Notes on a minibinder for a DUF2442 domain-containing protein

Asp67 of the target was the landmark of this site. It sits in a loop with a second acid, Asp65, close to a helix that carries Glu69 and Glu73. Around this acidic patch lie greasy residues (Ile36, Phe39, Leu64) and two lysines, Lys38 and Lys40. The target was a bacterial DUF2442 domain-containing protein.

Target sequence: MYLAIKDVKPLEDYTLLLKFENNEERIFDVKPYLEIGKFKELKDKNLFESVRVSFDSIEWANQLDLDPELLYEKSYNKSVKRNI

The binder was a 67-residue minibinder that met the target mainly through its second and third helices. In the starting model, its His35 hydrogen-bonded to target Asp65 and Asp67, its Arg39 formed a salt bridge with Asp67, and its Lys53 formed one with Glu59. Structures and binding effects alike were computed estimates that experiments would still need to confirm.

Starting design, the first template: VDEEFELKIEFLNFALLFKKNGPTEEVLKLGKEIHKKFRLSESVSEELFIAFKKFYRSVRRAFKKLQ

Predicted starting complex, target first:
Amino acid sequence: MYLAIKDVKPLEDYTLLLKFENNEERIFDVKPYLEIGKFKELKDKNLFESVRVSFDSIEWANQLDLDPELLYEKSYNKSVKRNI
Amino acid sequence: VDEEFELKIEFLNFALLFKKNGPTEEVLKLGKEIHKKFRLSESVSEELFIAFKKFYRSVRRAFKKLQ
């Protein structure tokens, strides 16, 4: 079972704000992927900002996408400062 | 060798295996591996990538329904 993506917003420093279908909001860092394959194209700020929800995940204007499971597993909770 | 041609062959084999066996764990695993290759490729056409993504998502939904 996996959570679908309900909303996506591009943020600064190649990060994405993701909203999952259970209303969790998580931050996904794209920087680790920018050196491989089609992800290299995302270094273009305009392309990076083209990200949208598609199917039940996200994709960019060059058709690049990510698996919903990867997005959830590798993201972190927006309220990361819970443990001060 | 032409990476797009090889991906077309892998996609075809994935579709045939799904048609023959249905949404098994092995079929889903194969689809996930091919999907990764599409994302790592710089030479695949957008049309082929879109077609694969649509098919792959339908296989994933079918697998989930059987669990």
């Amino acid at each position: 079972m996996y959570l679908a993506i309900k909303d996506v917003k591009p943020l600064e420093d190649y990060t994405l704000l993701l909203k999952f279908e259970n209303n969790e909001e998580r931050i996904f860092d794209v920087k680790p992927y920018l050196e491989i394959g089609k992800f290299k194209e995302l270094k273009d700020k305009n392309l990076f900002e083209s990200v949208r929800v598609s199917f039940d995940s996200i994709e960019w204007a060059n058709q690049l996408d990510l698996d919903p499971e990867l997005l959830y597993e590798k993201s972190y909770n927006k309220s990361v400062k819970r443990n001060i | 060798v032409d990476e797009e041609f090889e991906l077309k062959i892998e996609f075809l084999n994935f579709a045939l295996l799904f048609k023959k066996n249905g949404p098994t764990e092995e079929v889903l695993k194969l689809g996930k591996e091919i999907h990764k290759k599409f994302r790592l490729s710089e030479s695949v056409s957008e049309e082929l990538f879109i077609a694969f993504k649509k098919f792959y998502r339908s296989v994933r939904r079918a697998f989930k329904k059987l669990q």

Trial 1. The substitution was Lys54 to Arg, on the binder's third helix. Lys54 had made no steady contact with the target. Under Lys54 to Arg, predicted affinity for the target went down, and the template was kept. The model could not place the mutant reliably against the target, so there were no new contacts to read. Both side chains are positively charged, and the contacts did not explain the loss.

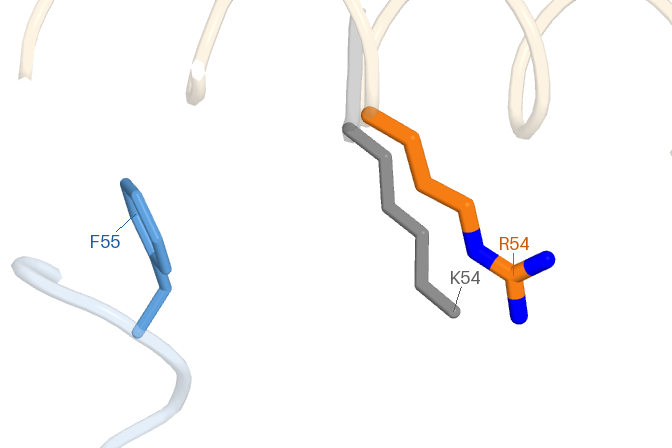
Lys54 to Arg in close-up, with the old side chain in gray, the new one in orange and target Phe55 in blue. In every panel, a dashed line is a polar contact in that particular model; only those that persist from model to model count as bonds in the text.

Trial 2. The substitution was Phe49 to Tyr, on the third helix. Phe49 had lain against Lys38, Gln63 and Leu64 of the target. Versus the template, the Tyr49 mutant was probably an equally good binder, and the template stayed. Tyr49 kept all three contacts and added hydrogen bonds to Asp65, to both its side chain and its backbone. The added polar group probably paid a cost in lost hydration that offset those bonds.

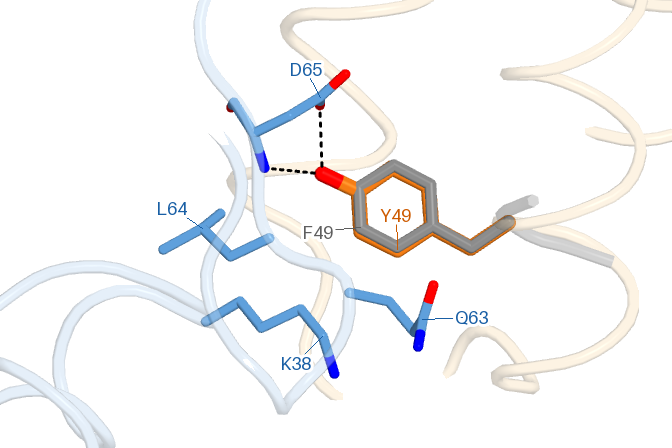
Phe49 to Tyr, with target residues Lys38, Gln63, Leu64 and Asp65.

Trial 3. The substitution was Glu42 to Ile, in the loop between the second and third helices. Glu42 had rested on target Gly37 and formed a salt bridge with target Lys40. With Ile42 in place, binding was predicted to stay flat, so the template was unchanged. Ile42 still covered Gly37 but, having no charge, lost the link to Lys40. That salt bridge was probably worth little here, perhaps because the greasy side chain made up for it.

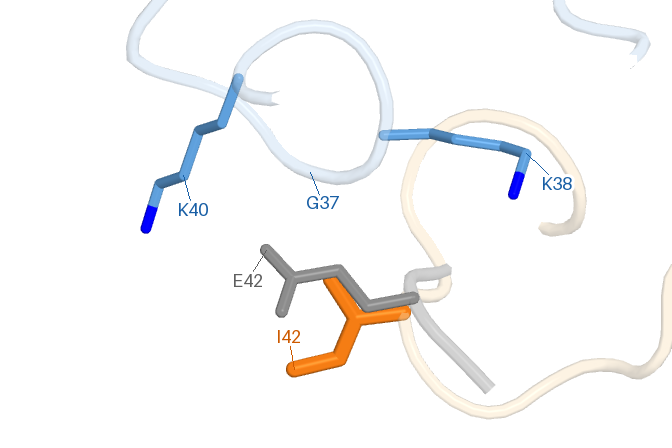
Glu42 to Ile, with target residues Gly37, Lys38 and Lys40.

Trial 4. The substitution was Lys32 to Arg, on the second helix. Lys32 had only grazed Asp67 of the target. Relative to the template, the mutant's modelled affinity was lowered, and the substitution was dropped. The mutant had no dependable placement on the target. Arginine keeps the positive charge, so charge alone could not account for the result, and the contacts offered no other reason.

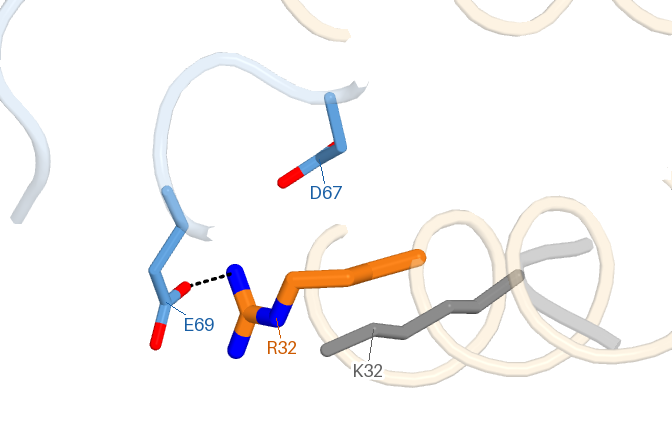
Lys32 to Arg, with target residues Asp67 and Glu69.

Trial 5. The substitution was Arg57 to Asn, on the third helix. Arg57 had made only slight contact with Phe55 of the target. Under Arg57 to Asn, predicted affinity held steady, and the template was retained. The shorter Asn57 lay against Phe55 a little more firmly. Arg57 had been doing little in this template, which probably explains why losing its charge cost nothing visible.

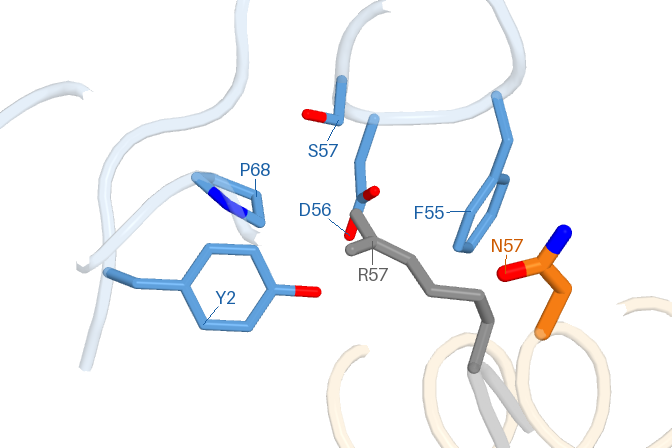
Arg57 to Asn, with target residues Tyr2, Phe55, Asp56, Ser57 and Pro68.

Trial 6. The substitution was Phe49 to Arg, a return to the position of Trial 2. Phe49 still touched target Lys38, Gln63 and Leu64. Versus the template, the Arg49 mutant was probably an equally good binder, and the template stood. Arg49 lost Gln63 and Leu64 and put a positive charge near the like-charged Lys38. Elsewhere, the binder's Glu46 gained a salt bridge with Lys38, and its Lys32 came to rest on Glu69. Those gains may have balanced the losses.

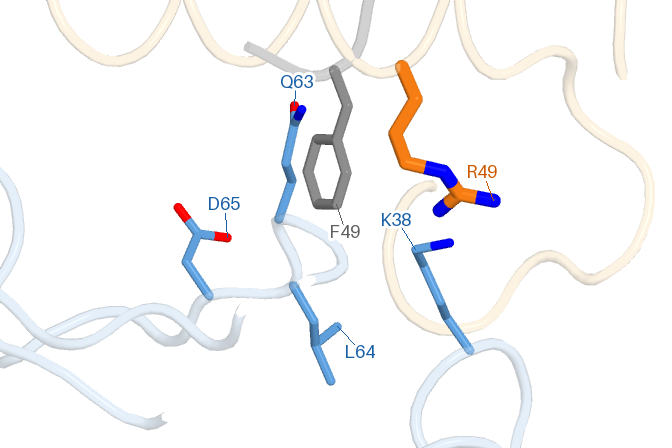
Phe49 to Arg, with target residues Lys38, Gln63, Leu64 and Asp65.

Trial 7. The substitution was Glu46 to Asn, on the third helix. Glu46 had lain against Gln63 of the target. With Asn46 in place, binding was predicted to stay flat, and the template was not replaced. Asn46 gave up Gln63 and hydrogen-bonded to target Lys38 instead. One modest polar contact had probably been exchanged for another.

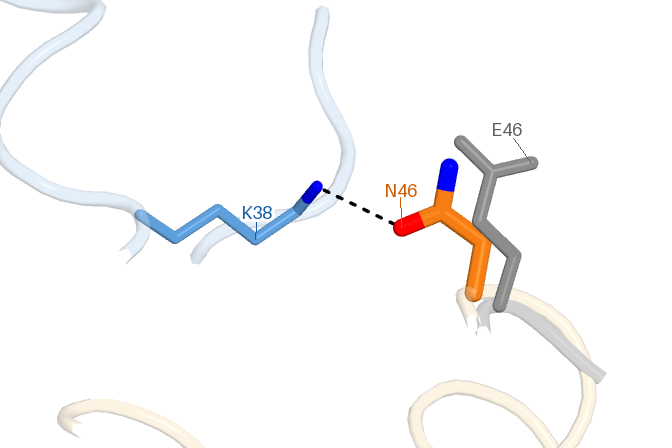
Glu46 to Asn, with the old binder laid onto the new pose and target Lys38 shown.

Trial 8. The substitution was Arg39 to Ala, on the second helix. Arg39 had formed a salt bridge with target Asp67 and covered Phe39 and Leu64, while its backbone hydrogen-bonded to the backbone of Lys38. Relative to the template, the mutant's modelled affinity was raised, and Ala39 was carried forward in a new template. Ala39 made only light contact with Gly37, Lys38, Phe39 and Leu64, and the binder's Arg60 lost its salt bridge with Glu69. In return, His35 now lay against Asp65 and Leu66. The smaller side chain may have let His35 settle closer, though the contact list alone would not have foretold a gain.

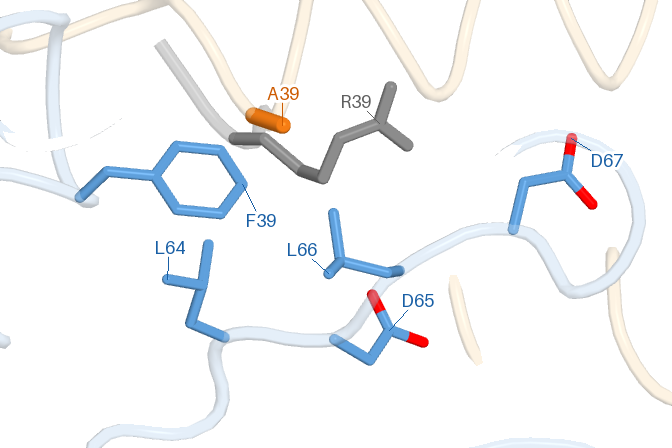
Arg39 to Ala, with target residues Phe39, Leu64, Asp65, Leu66 and Asp67.

Trial 9. The substitution was Lys36 to Leu, on the second helix. Lys36 had made no steady contact with the target. Under Lys36 to Leu, predicted affinity went up by a large margin, and Leu36 joined Ala39 in the template. Leu36 made no steady contact either. The change showed at the binder's Lys32, which now lay against Asp67 and Glu69 and formed a salt bridge with Glu73, while Glu46 and Lys53 lost their packing against Gln63. The better-placed Lys32 was a plausible source of the gain, but how Leu36 brought this about was not evident.

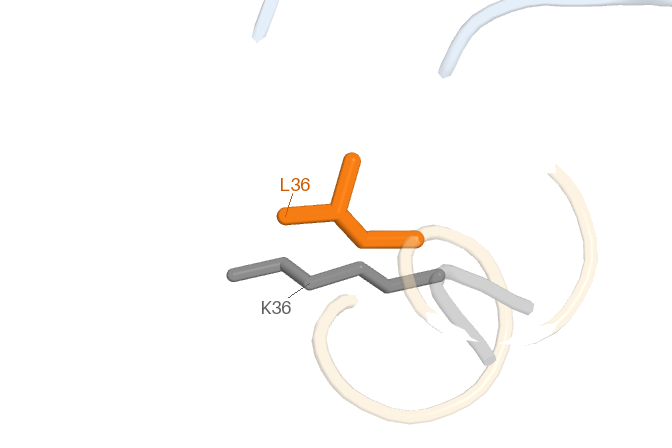
Lys36 to Leu, with no target residue close enough to be drawn.

Trial 10. The substitution was Phe63 to Tyr, near the end of the third helix. Phe63 had covered Met1 and Tyr2 of the target. Versus the template, the Tyr63 mutant was probably the stronger binder, and it became the new template. Tyr63 kept both contacts and added a hydrogen bond to the backbone of Met1. An aromatic ring that also satisfied a polar group nearby was the likely advantage.

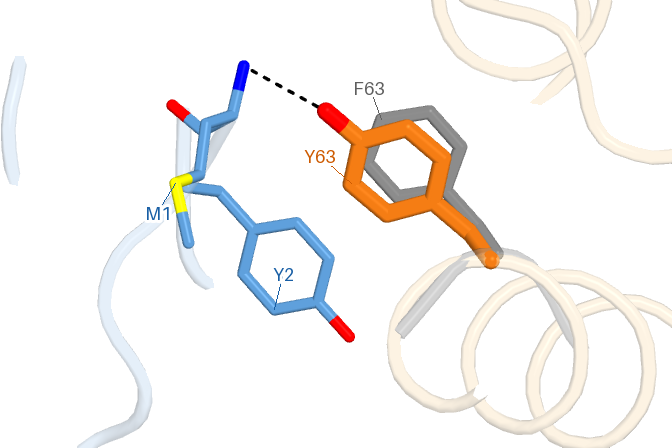
Phe63 to Tyr, with target residues Met1 and Tyr2.

Trial 11. The substitution was Lys32 to Met. In this template Lys32 lay against target Asp67 and Glu69 and formed salt bridges with Glu69 and Glu73. With Met32 in place, binding was predicted to go down, and the template was kept. Met32 still reached Asp67 and Glu69 and added Leu70, and His35 gained contact with Asp67. The likely fault was the missing positive charge among acidic residues.

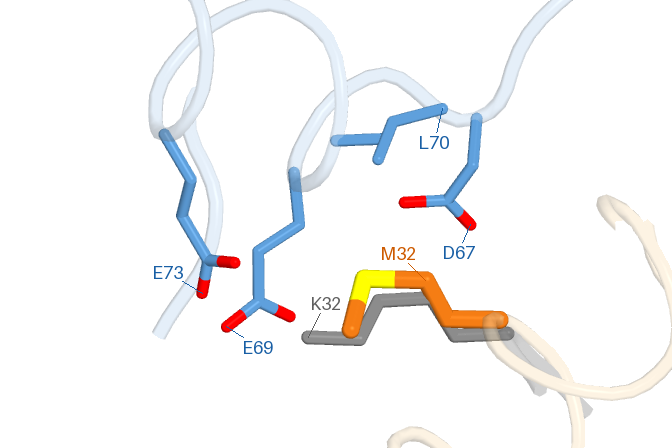
Lys32 to Met, with target residues Asp67, Glu69, Leu70 and Glu73.

Trial 12. The substitution was Tyr56 to Phe, on the third helix. Tyr56 had hydrogen-bonded to target Asp67 and lain against it. Relative to the template, the mutant's modelled affinity was lowered severely, and the substitution was not kept. Phe56 only brushed Asp67, although His35 moved into contact with it. Losing the hydroxyl, and with it the hydrogen bond to an acid, was the probable reason.

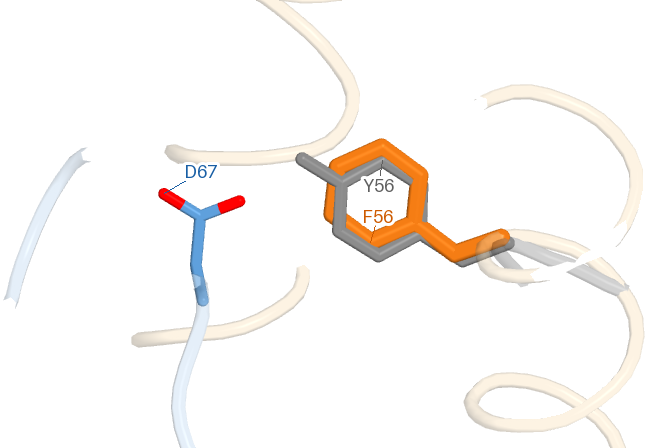
Tyr56 to Phe, with target Asp67.

Trial 13. The substitution was Phe49 to Tyr, repeated from Trial 2 on the improved template. Phe49 now touched only Leu64 of the target. Under Phe49 to Tyr, predicted affinity again held steady, and the template was unchanged. Tyr49 kept Leu64 and again hydrogen-bonded to the side chain and backbone of Asp65, while His35 gained contact with Asp67. As before, the new hydrogen bonds were probably offset by the cost of burying a polar group.

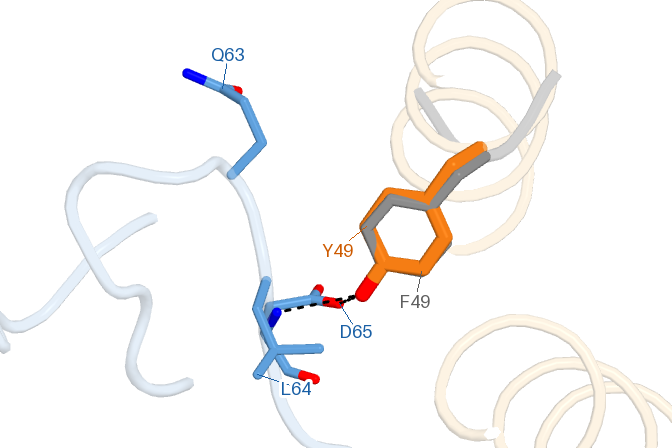
Phe49 to Tyr on the later template, with target residues Gln63, Leu64 and Asp65.

Trial 14. The substitution was Lys32 to Asn. Lys32 had the same contacts as in Trial 11: Asp67 and Glu69 beneath it, and salt bridges with Glu69 and Glu73. Versus the template, the Asn32 mutant was probably a much weaker binder, and the template stayed. Asn32 hydrogen-bonded to Asp67 but no longer touched Glu69 or Glu73. It lacked both the charge and the length of lysine, which probably explains the large loss.

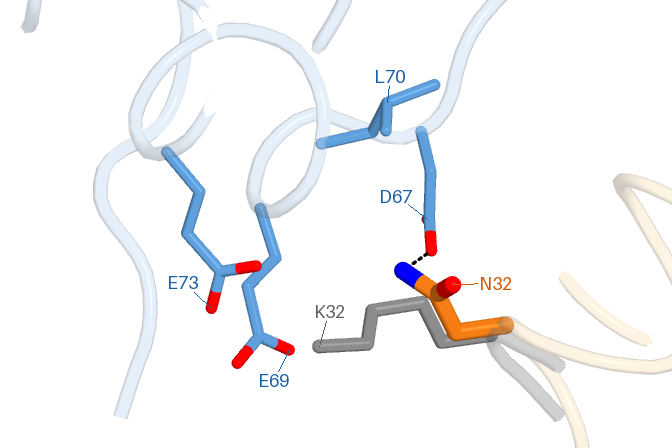
Lys32 to Asn, with target residues Asp67, Glu69, Leu70 and Glu73.

Trial 15. The substitution was Leu40 to Tyr, at the end of the second helix. Leu40 had lain against Ile36 and Phe39 of the target. With Tyr40 in place, binding was predicted to go down, and Leu40 was retained. Tyr40 kept both contacts and added target Tyr33. His35 also touched Asp67, and the backbone of Ala39 bonded to that of Lys38, but Glu42 lost its hydrogen bond to the backbone of Gly37. The bulkier ring may have disturbed the neighboring loop.

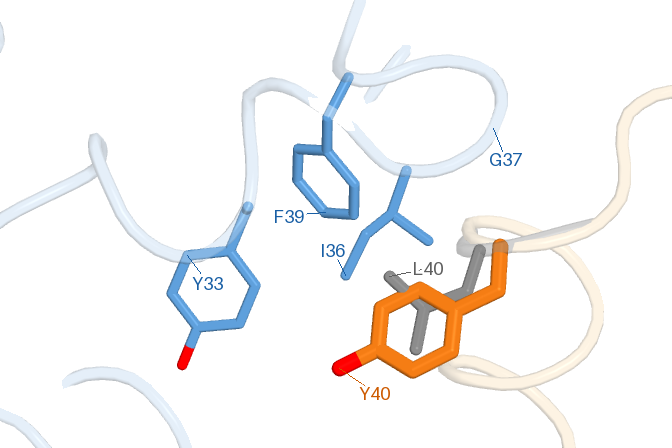
Leu40 to Tyr, with target residues Tyr33, Ile36, Gly37 and Phe39.

Trial 16. The substitution was Arg60 to Asn, on the third helix. Arg60 had covered Tyr2, Phe55 and Pro68 of the target and formed a salt bridge with Asp56. Relative to the template, the mutant's modelled affinity was lowered severely, and Arg60 was kept. Asn60 made only faint contact with Met1. Glu25 lost its hydrogen bond to the Met1 backbone, Leu28 lost Tyr2 and Lys32 lost Asp67, while Glu46, Phe49 and Lys54 gained minor contacts. Asn60 was probably too short, and without charge, to replace the arginine.

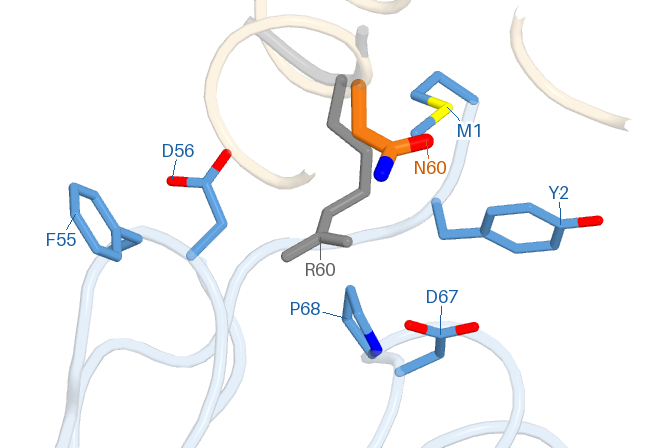
Arg60 to Asn, with target residues Met1, Tyr2, Phe55, Asp56, Asp67 and Pro68.

The overall best was therefore the template from Trial 10, carrying Arg39 to Ala, Lys36 to Leu and Phe63 to Tyr. It was predicted to bind far better than the starting design. In its final model, Leu36 did reach target Leu70.

Final design: VDEEFELKIEFLNFALLFKKNGPTEEVLKLGKEIHLKFALSESVSEELFIAFKKFYRSVRRAYKKLQ

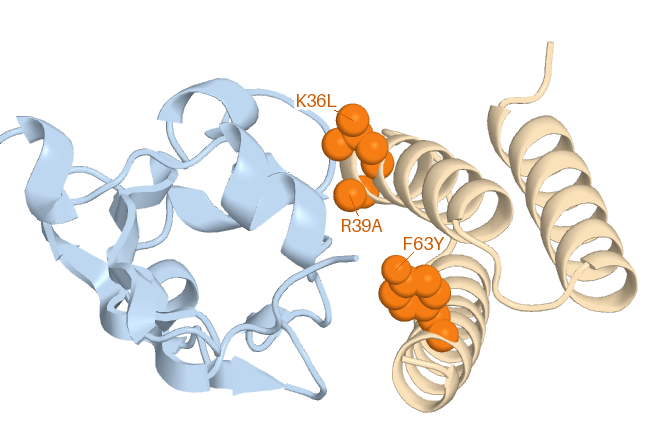
The whole final complex, with the target in pale blue, the binder in pale orange and the side chains that differ from the start as orange spheres.

What this target wanted from a binder, as far as the predictions go, was a few well-matched side chains. Facing the acids, they favored a lysine at 32, long and positively charged: methionine lost the charge, asparagine lost charge and reach, and arginine also did worse, for reasons the contacts did not show. They favored a tyrosine at 56, whose hydroxyl met Asp67, and an arginine at 60, spanning Tyr2, Phe55 and Pro68 to reach Asp56. At 63, tyrosine was preferred to phenylalanine beside Met1 and Tyr2. At 40, a compact greasy leucine suited Ile36 and Phe39 better than a tyrosine.

Position 39 favored a small alanine over an arginine, even at the price of a salt bridge, and position 36 favored leucine over lysine, though the reason for that large gain stayed open. Positions 42, 46 and 49 tolerated their substitutions without visible change. So did 57, but it was tested only in the starting design; in the final model Arg57 bridged Glu59 and Asp65, so that tolerance may not carry over. The predictions advised against shortening or neutralizing Lys32, removing the hydroxyl of Tyr56, trimming Arg60, and assuming that an extra hydrogen bond, as at 49, must improve binding.